# Nanobody recognition of a peptidase M15A domain

The target is the Peptidase M15A C-terminal domain-containing protein.

Target sequence: MQMDIEFMERLEDLRGAYDKPMPVTSGYRCSNHNASVSKTGPSGPHTTGKAVDIQVSGEDAHKLMTLALYHGFTGVGVRQRGPHQARFLHLDTLEADAKRPRPTLWSY

Starting nanobody, numbered sequentially rather than by an antibody scheme: EVQLVESGGGLVQTGDSLRLSCAASGSIFRYYTMAWFRQAPGKQRELVARVLSNGKTRYADFAKVRFTISRDTAKQTVYLQMSSLRPEDTAVYYCAVRVGINRYWGQGTQVTVSS

Predicted structure:
Amino acid sequence: MQMDIEFMERLEDLRGAYDKPMPVTSGYRCSNHNASVSKTGPSGPHTTGKAVDIQVSGEDAHKLMTLALYHGFTGVGVRQRGPHQARFLHLDTLEADAKRPRPTLWSY
Amino acid sequence: EVQLVESGGGLVQTGDSLRLSCAASGSIFRYYTMAWFRQAPGKQRELVARVLSNGKTRYADFAKVRFTISRDTAKQTVYLQMSSLRPEDTAVYYCAVRVGINRYWGQGTQVTVSS
């Protein structure tokens, strides 16, 4: 499984609007890998090819999150505590289903 | 509210050049990627070119050499400069923008290239 084409187009649009370095620290994960590194198990957002984690903190995270909402990123996970290098935003374009609300925001 | 108005289409001959314009309403221009698509009779609508809010451009393979997309922030207008036109470029050309999860379209402008 690789990254979704429509998702990558939306991510590219976001990069254009953000117009700063946007280090991706996580993208597609297969079910086994996701289960080993995430509490979302074998079917979490990164297994869909429609999710990324972006290393970003502080004012930049505020700006990136604002632009992500404008660009239709429906899932936003926030980690803005601890060392600056460990801070990130999770962004995805998943749709709501019975067990997963969207749009939504959560914190780690 | 998103409104897009295309203009500049017409009947031209093979080898001619033509510039299409798309006027965008409101403040959408600042944050969003603008695009041109086209749809020939009996075909699916296809991407021609995109211009990101920072000015970077992307093209479909068939358009890379002969077409140039650009944007004018002051006029809130997107252009498609088409050169060396061929009969297979005959189509309705649409301006488009994605806002949130939705894509919005103009009404289209017809380009017809005769041999």

All structures and effects described here are computed, and none has been confirmed by experiment.

## The Arg10 helix and the Tyr70–His71 patch

The first variant carries R98H in CDR3, and the predicted effect is strongly negative. In the starting design, which serves as the reference until a variant improves on it, the binder's Arg98 lies against the target's Arg10 and forms a salt bridge with its Asp13. Histidine yields no reliable pose, perhaps because it lacks the reach and steady charge of arginine.

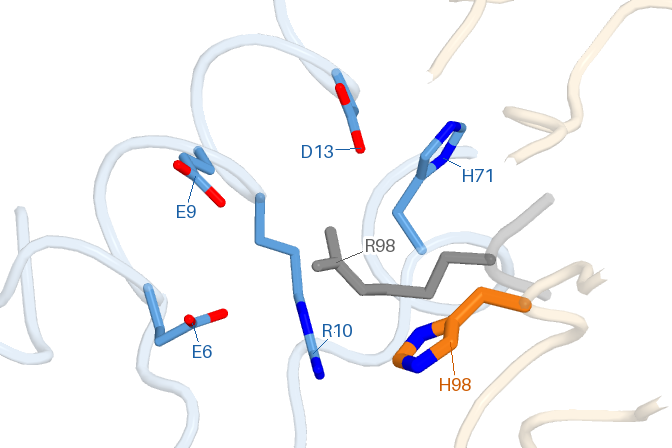
R98H near the target's Glu9, Arg10 and Asp13, with the old side chain gray, the new one orange and target residues blue. Here and below, any dashes link polar atoms that lie close in one sampled model; the text counts only contacts that most of the models share.

Y32F, in CDR1, is computed to be favorable, and this variant becomes the reference. Both rings rest on the target's Tyr70 and His71, so the contacts do not explain the gain. The hydroxyl appears dispensable.

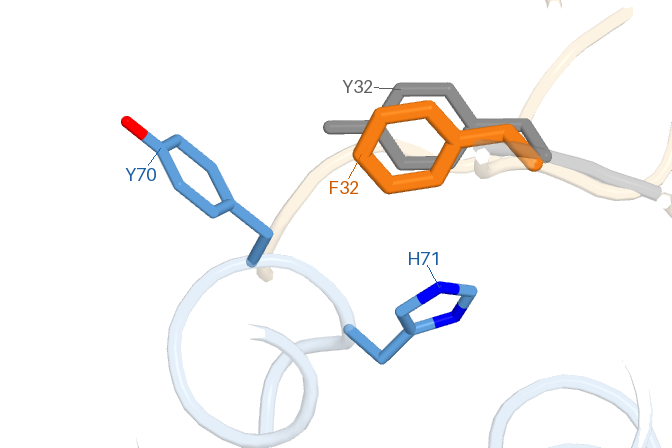
Y32F beside the target's Tyr70 and His71.

## The edges at Gly16 and Leu67

Pairing N54Q in CDR2 with I101D in CDR3 has a negative predicted effect. The binder's Asn54 sits against the target's Gly16, which the longer glutamine only grazes. Ile101 brushes the target's Arg10, Gly72 and Thr74, while aspartate keeps just a faint contact with Thr74. The pose also shifts, costing the binder's Arg50 its salt bridge to Glu12. Neither edit can be blamed alone.

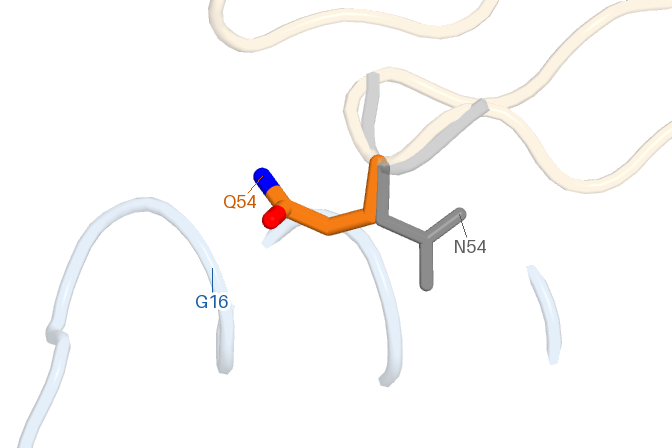
N54Q near the target's Gly16, with the old binder superimposed on the new pose.

Y31E in CDR1 and G100S in CDR3 are together computed to be unfavorable. Both positions keep their backbone hydrogen bonds, 31 to the target's His71 and 100 to its Arg10 and Tyr70. Glutamate, however, gives up the tyrosine's contact with the target's Leu67. A charge probably suits that nonpolar neighbor poorly, though the serine may also contribute.

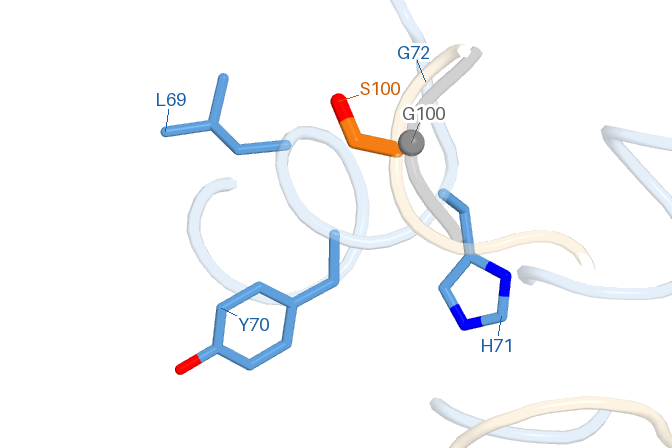
G100S beside the target's Leu69 through Gly72.

For N54T alone, the predicted effect is negative. Threonine leaves the target's Gly16 to touch and hydrogen-bond with Glu12. The binder shifts, its Tyr31 trading the target's Leu67 for Ala17 and its Arg50 losing the salt bridge to Glu12. The new hydrogen bond apparently does not repay the rearrangement.

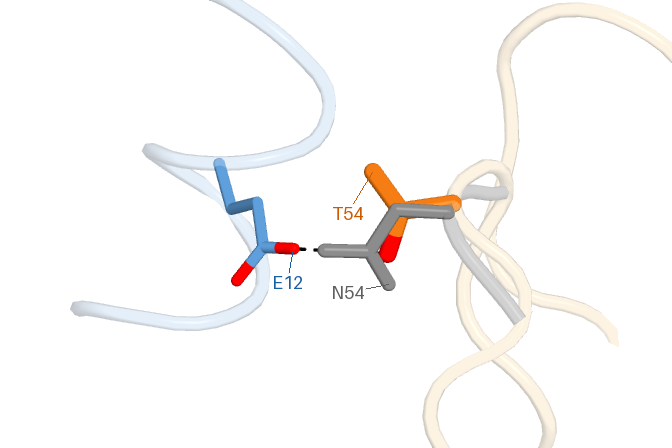
N54T near the target's Glu12, with the old binder superimposed on the new pose.

## CDR3 and CDR1 around Tyr70

The variant with G100R and I101F is computed to be favorable and takes over as the reference. The binder's Arg100 retains glycine's backbone hydrogen bonds and adds packing against the target's Tyr70. Phe101 settles onto the target's Gly72 and Thr74, which isoleucine only skimmed. Both larger side chains plausibly help by covering more surface, but their shares are not separated.

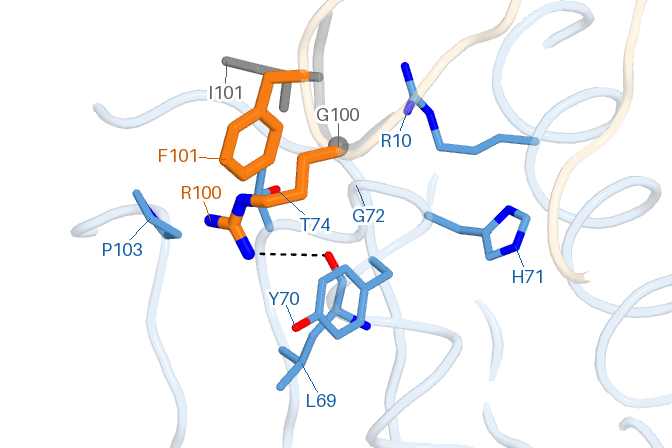
G100R and I101F among the target's Arg10, Tyr70, Gly72 and Thr74.

With F32L and R100A, the predicted effect is strongly negative. The binder's Leu32 scarcely reaches the target's Tyr70 and His71, and Ala100 keeps the backbone bonds but loses the packing on Tyr70. The binder's Ile28 now meets that ring, seemingly a poor substitute for the two lost contacts.

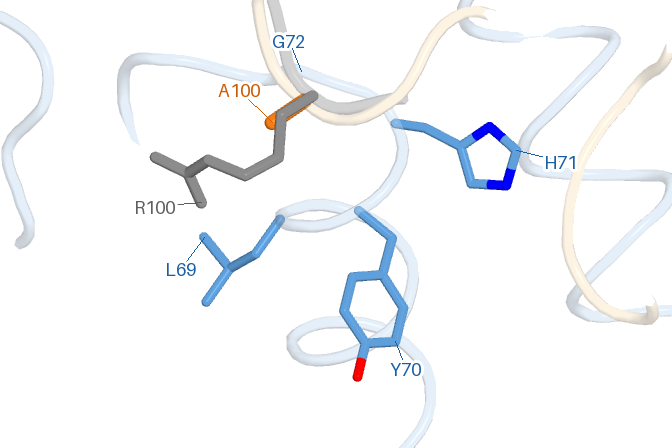
R100A beside the target's Tyr70 and His71.

Y31P is computed to be highly unfavorable. The binder's Tyr31 touches the target's Leu67 and makes a backbone hydrogen bond to His71, whereas the proline variant has no dependable pose. Proline lacks an amide hydrogen and restricts the backbone, either of which could disrupt this part of CDR1.

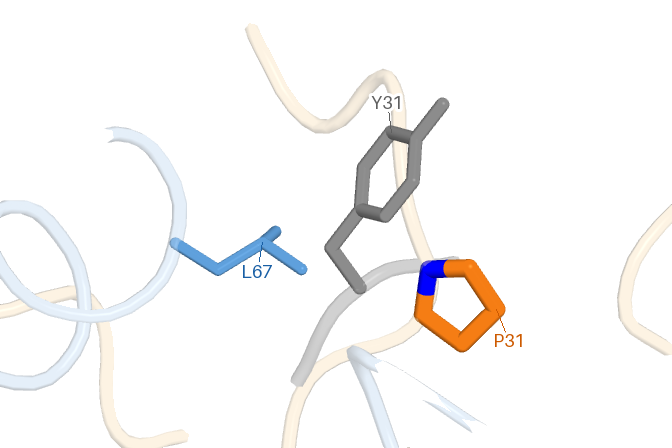
Y31P near the target's Leu67, with the variant superimposed on the earlier design's pose.

Combining R98Y and R100W gives a large negative predicted effect. The binder's two arginines lie against the target's Arg10 and Tyr70, respectively, and with aromatic rings in their place the complex cannot be modelled with confidence. The earlier R98H result suggests that the edit at 98 could be enough, leaving tryptophan's own effect unknown.

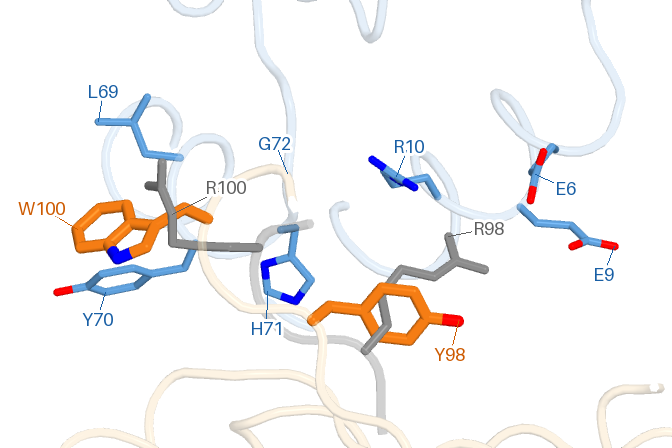
R98Y and R100W near the target's Glu9, Arg10 and Tyr70.

## The charged face at Arg10 and Glu12

R58E, in CDR2, is computed to be strongly unfavorable. The binder's salt bridge to the target's Glu12 gives way to two negative charges side by side. The binder's Arg50 and Leu52 also lose Glu12, and its Tyr31 loses Leu67, suggesting that the repulsion disturbs more than one pair.

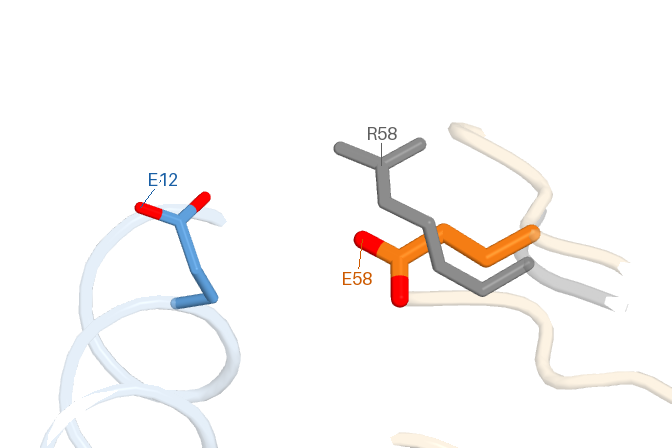
R58E facing the target's Glu12.

The predicted effect of R98Q with F101I is negative. The binder's Gln98 replaces a like-charge contact with a hydrogen bond to the target's Arg10, which looks attractive in isolation. Yet Ile101 loses the phenylalanine's packing on Gly72 and Thr74, and the pose shifts, moving the binder's Arg50 from the target's Glu12 to Glu6. Relieving one repulsion is not enough in this combination.

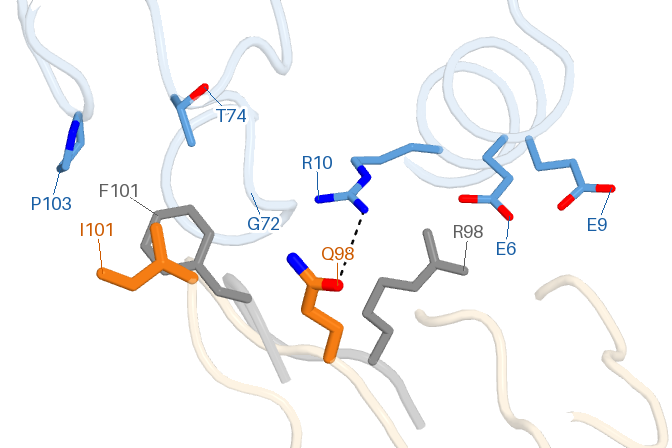
R98Q and F101I near the target's Arg10, Gly72 and Thr74.

## The surface from Glu12 to Asp19 and the Leu67–Tyr70 patch

Y31I, joined by S53A in CDR2, is computed to be favorable, making this variant the reference. The binder's Ile31 touches both Leu67 and Tyr70 of the target and keeps the backbone bond to His71. Ala53 trades serine's hydrogen bonds to the backbone of the target's Gly16 and Ala17 for packing on Ala17. Nearby, the binder's Leu52 gains contact with Gly16, and its Asn54 gains hydrogen bonds to Gly16 and Asp19. Both loops seem to sit more snugly, though neither edit is tested alone.

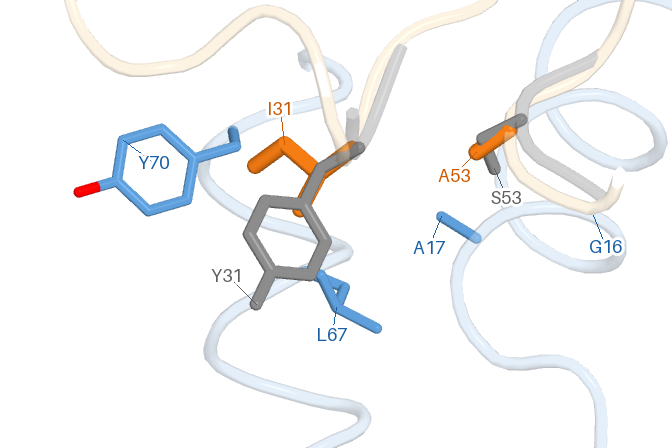
Y31I and S53A with the target's Gly16, Ala17, Leu67 and Tyr70.

F32P together with R50K in CDR2 has a negative predicted effect. The binder's Lys50 keeps the salt bridges to the target's Glu12 and Asp13 but no longer rests on Glu9. Pro32 loses His71 and hardly meets Tyr70. The binder's Ile31 also loses its contacts, and Arg30 takes its place on Leu67 and Tyr70, which suggests that proline reshapes CDR1.

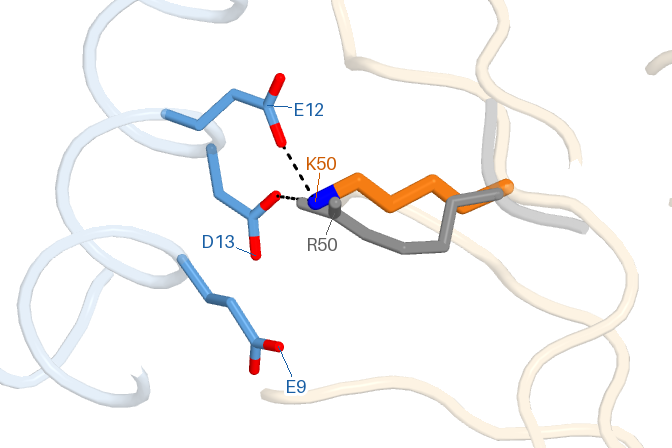
R50K facing the target's Glu9, Glu12 and Asp13.

A variant carrying F32L and R100G is computed to be unfavorable. The binder's Leu32 retains only a glancing contact with the target's His71, while Gly100 keeps the backbone bonds without packing on Tyr70. New contacts from the binder's Ile28 to Tyr70 and Arg50 to Glu9 do not compensate. As with F32L and R100A, smaller side chains appear to cover this patch less well.

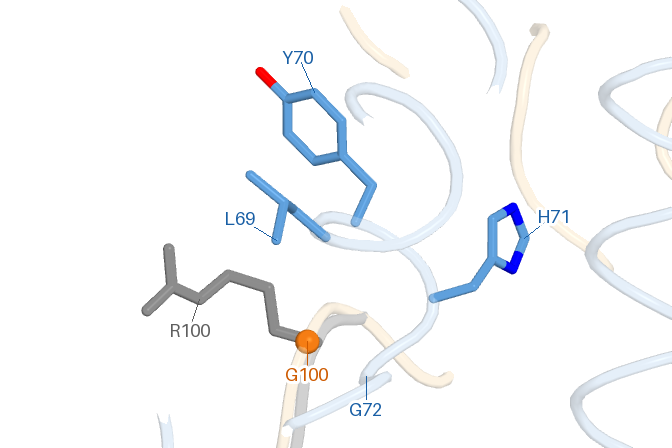
R100G beside the target's Tyr70 and His71.

For N54R with R58K, the predicted effect is negative. The binder's Lys58 preserves the salt bridge to the target's Glu12, and Arg54 forms one with Asp19. However, Arg54 loses asparagine's packing and backbone bond with Gly16 and comes close to the target's positively charged Lys63. Those costs may outweigh the added ion pair, although the lysine edit could also matter.

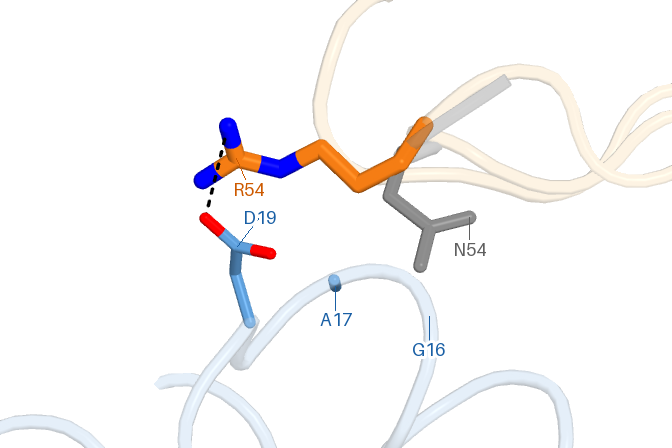
N54R near the target's Gly16, Ala17 and Asp19.

T33V, in CDR1, is computed to be highly unfavorable. Valine has nearly the same shape and still touches the target's Asp13, but cannot make threonine's hydrogen bond. The binder's Leu52 and Asn54 also lose contacts with the target's Gly16. A methyl group against a carboxylate probably leaves that charge short of a partner, pointing to the hydroxyl as essential here.

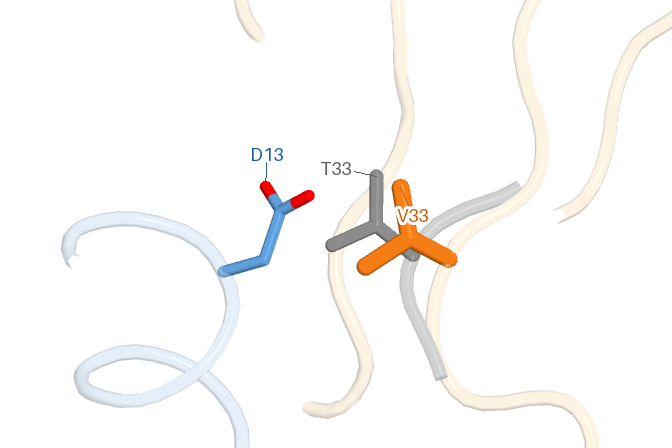
T33V against the target's Asp13.

I31H and N54L together have a strongly negative predicted effect. The binder's His31 keeps the contacts with the target's Leu67 and His71 but loses Tyr70. Leu54 still lies on the target's Gly16 and Asp19, without either of asparagine's hydrogen bonds. A polar ring on a nonpolar patch and a hydrocarbon beside a carboxylate are both plausible causes.

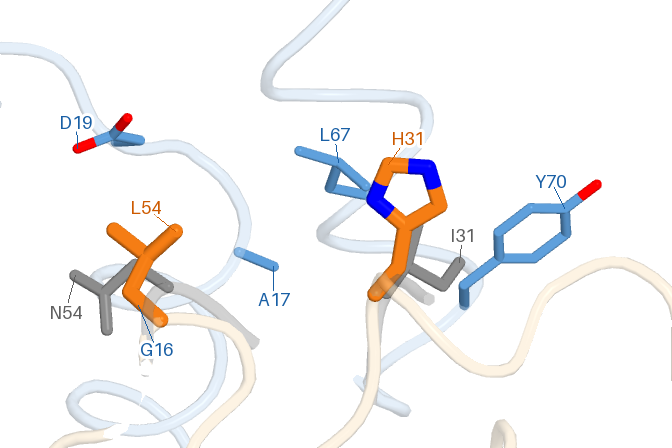
I31H and N54L with the target's Gly16, Asp19, Leu67 and Tyr70.

## The whole interface

The best design carries Y31I, Y32F, S53A, G100R and I101F. It is predicted to be far better than the start, and its interface is modelled with confidence.

Final sequence: EVQLVESGGGLVQTGDSLRLSCAASGSIFRIFTMAWFRQAPGKQRELVARVLANGKTRYADFAKVRFTISRDTAKQTVYLQMSSLRPEDTAVYYCAVRVRFNRYWGQGTQVTVSS

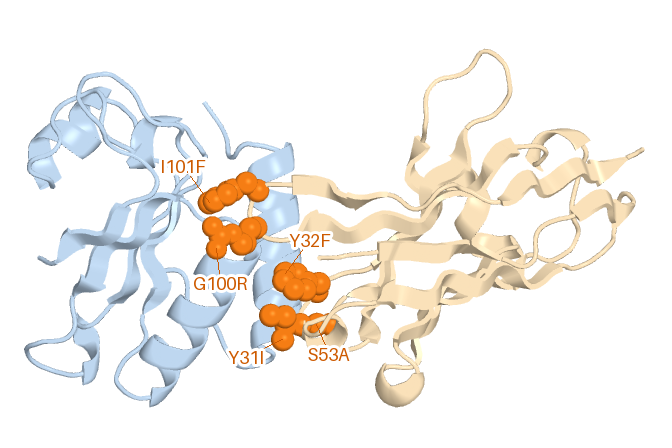
The final complex, with the target pale blue, the binder pale orange and the side chains that differ from the start as orange spheres.

On the target's charged helix, the predictions favor a binder with Thr33 donating a hydrogen bond to Asp13, Arg50 bridging Glu12 and Asp13, Arg58 paired with Glu12, and Arg98 reaching Asp13 despite the nearby Arg10. Around the target's Gly16 to Asp19, they favor nonpolar Leu52 and Ala53 beside the compact, hydrogen-bonding Asn54.

From the target's Leu67 to Thr74, the predictions favor broad packing by the binder's Ile31, Phe32, Arg100 and Phe101, with backbone hydrogen bonds at 31 and 100 intact. Several of these preferences rest on paired edits. The predictions argue against proline at 31 or 32, smaller side chains over Tyr70, rings at 98, a negative charge facing Glu12, removing the hydroxyl at 33, and every replacement tried for Asn54.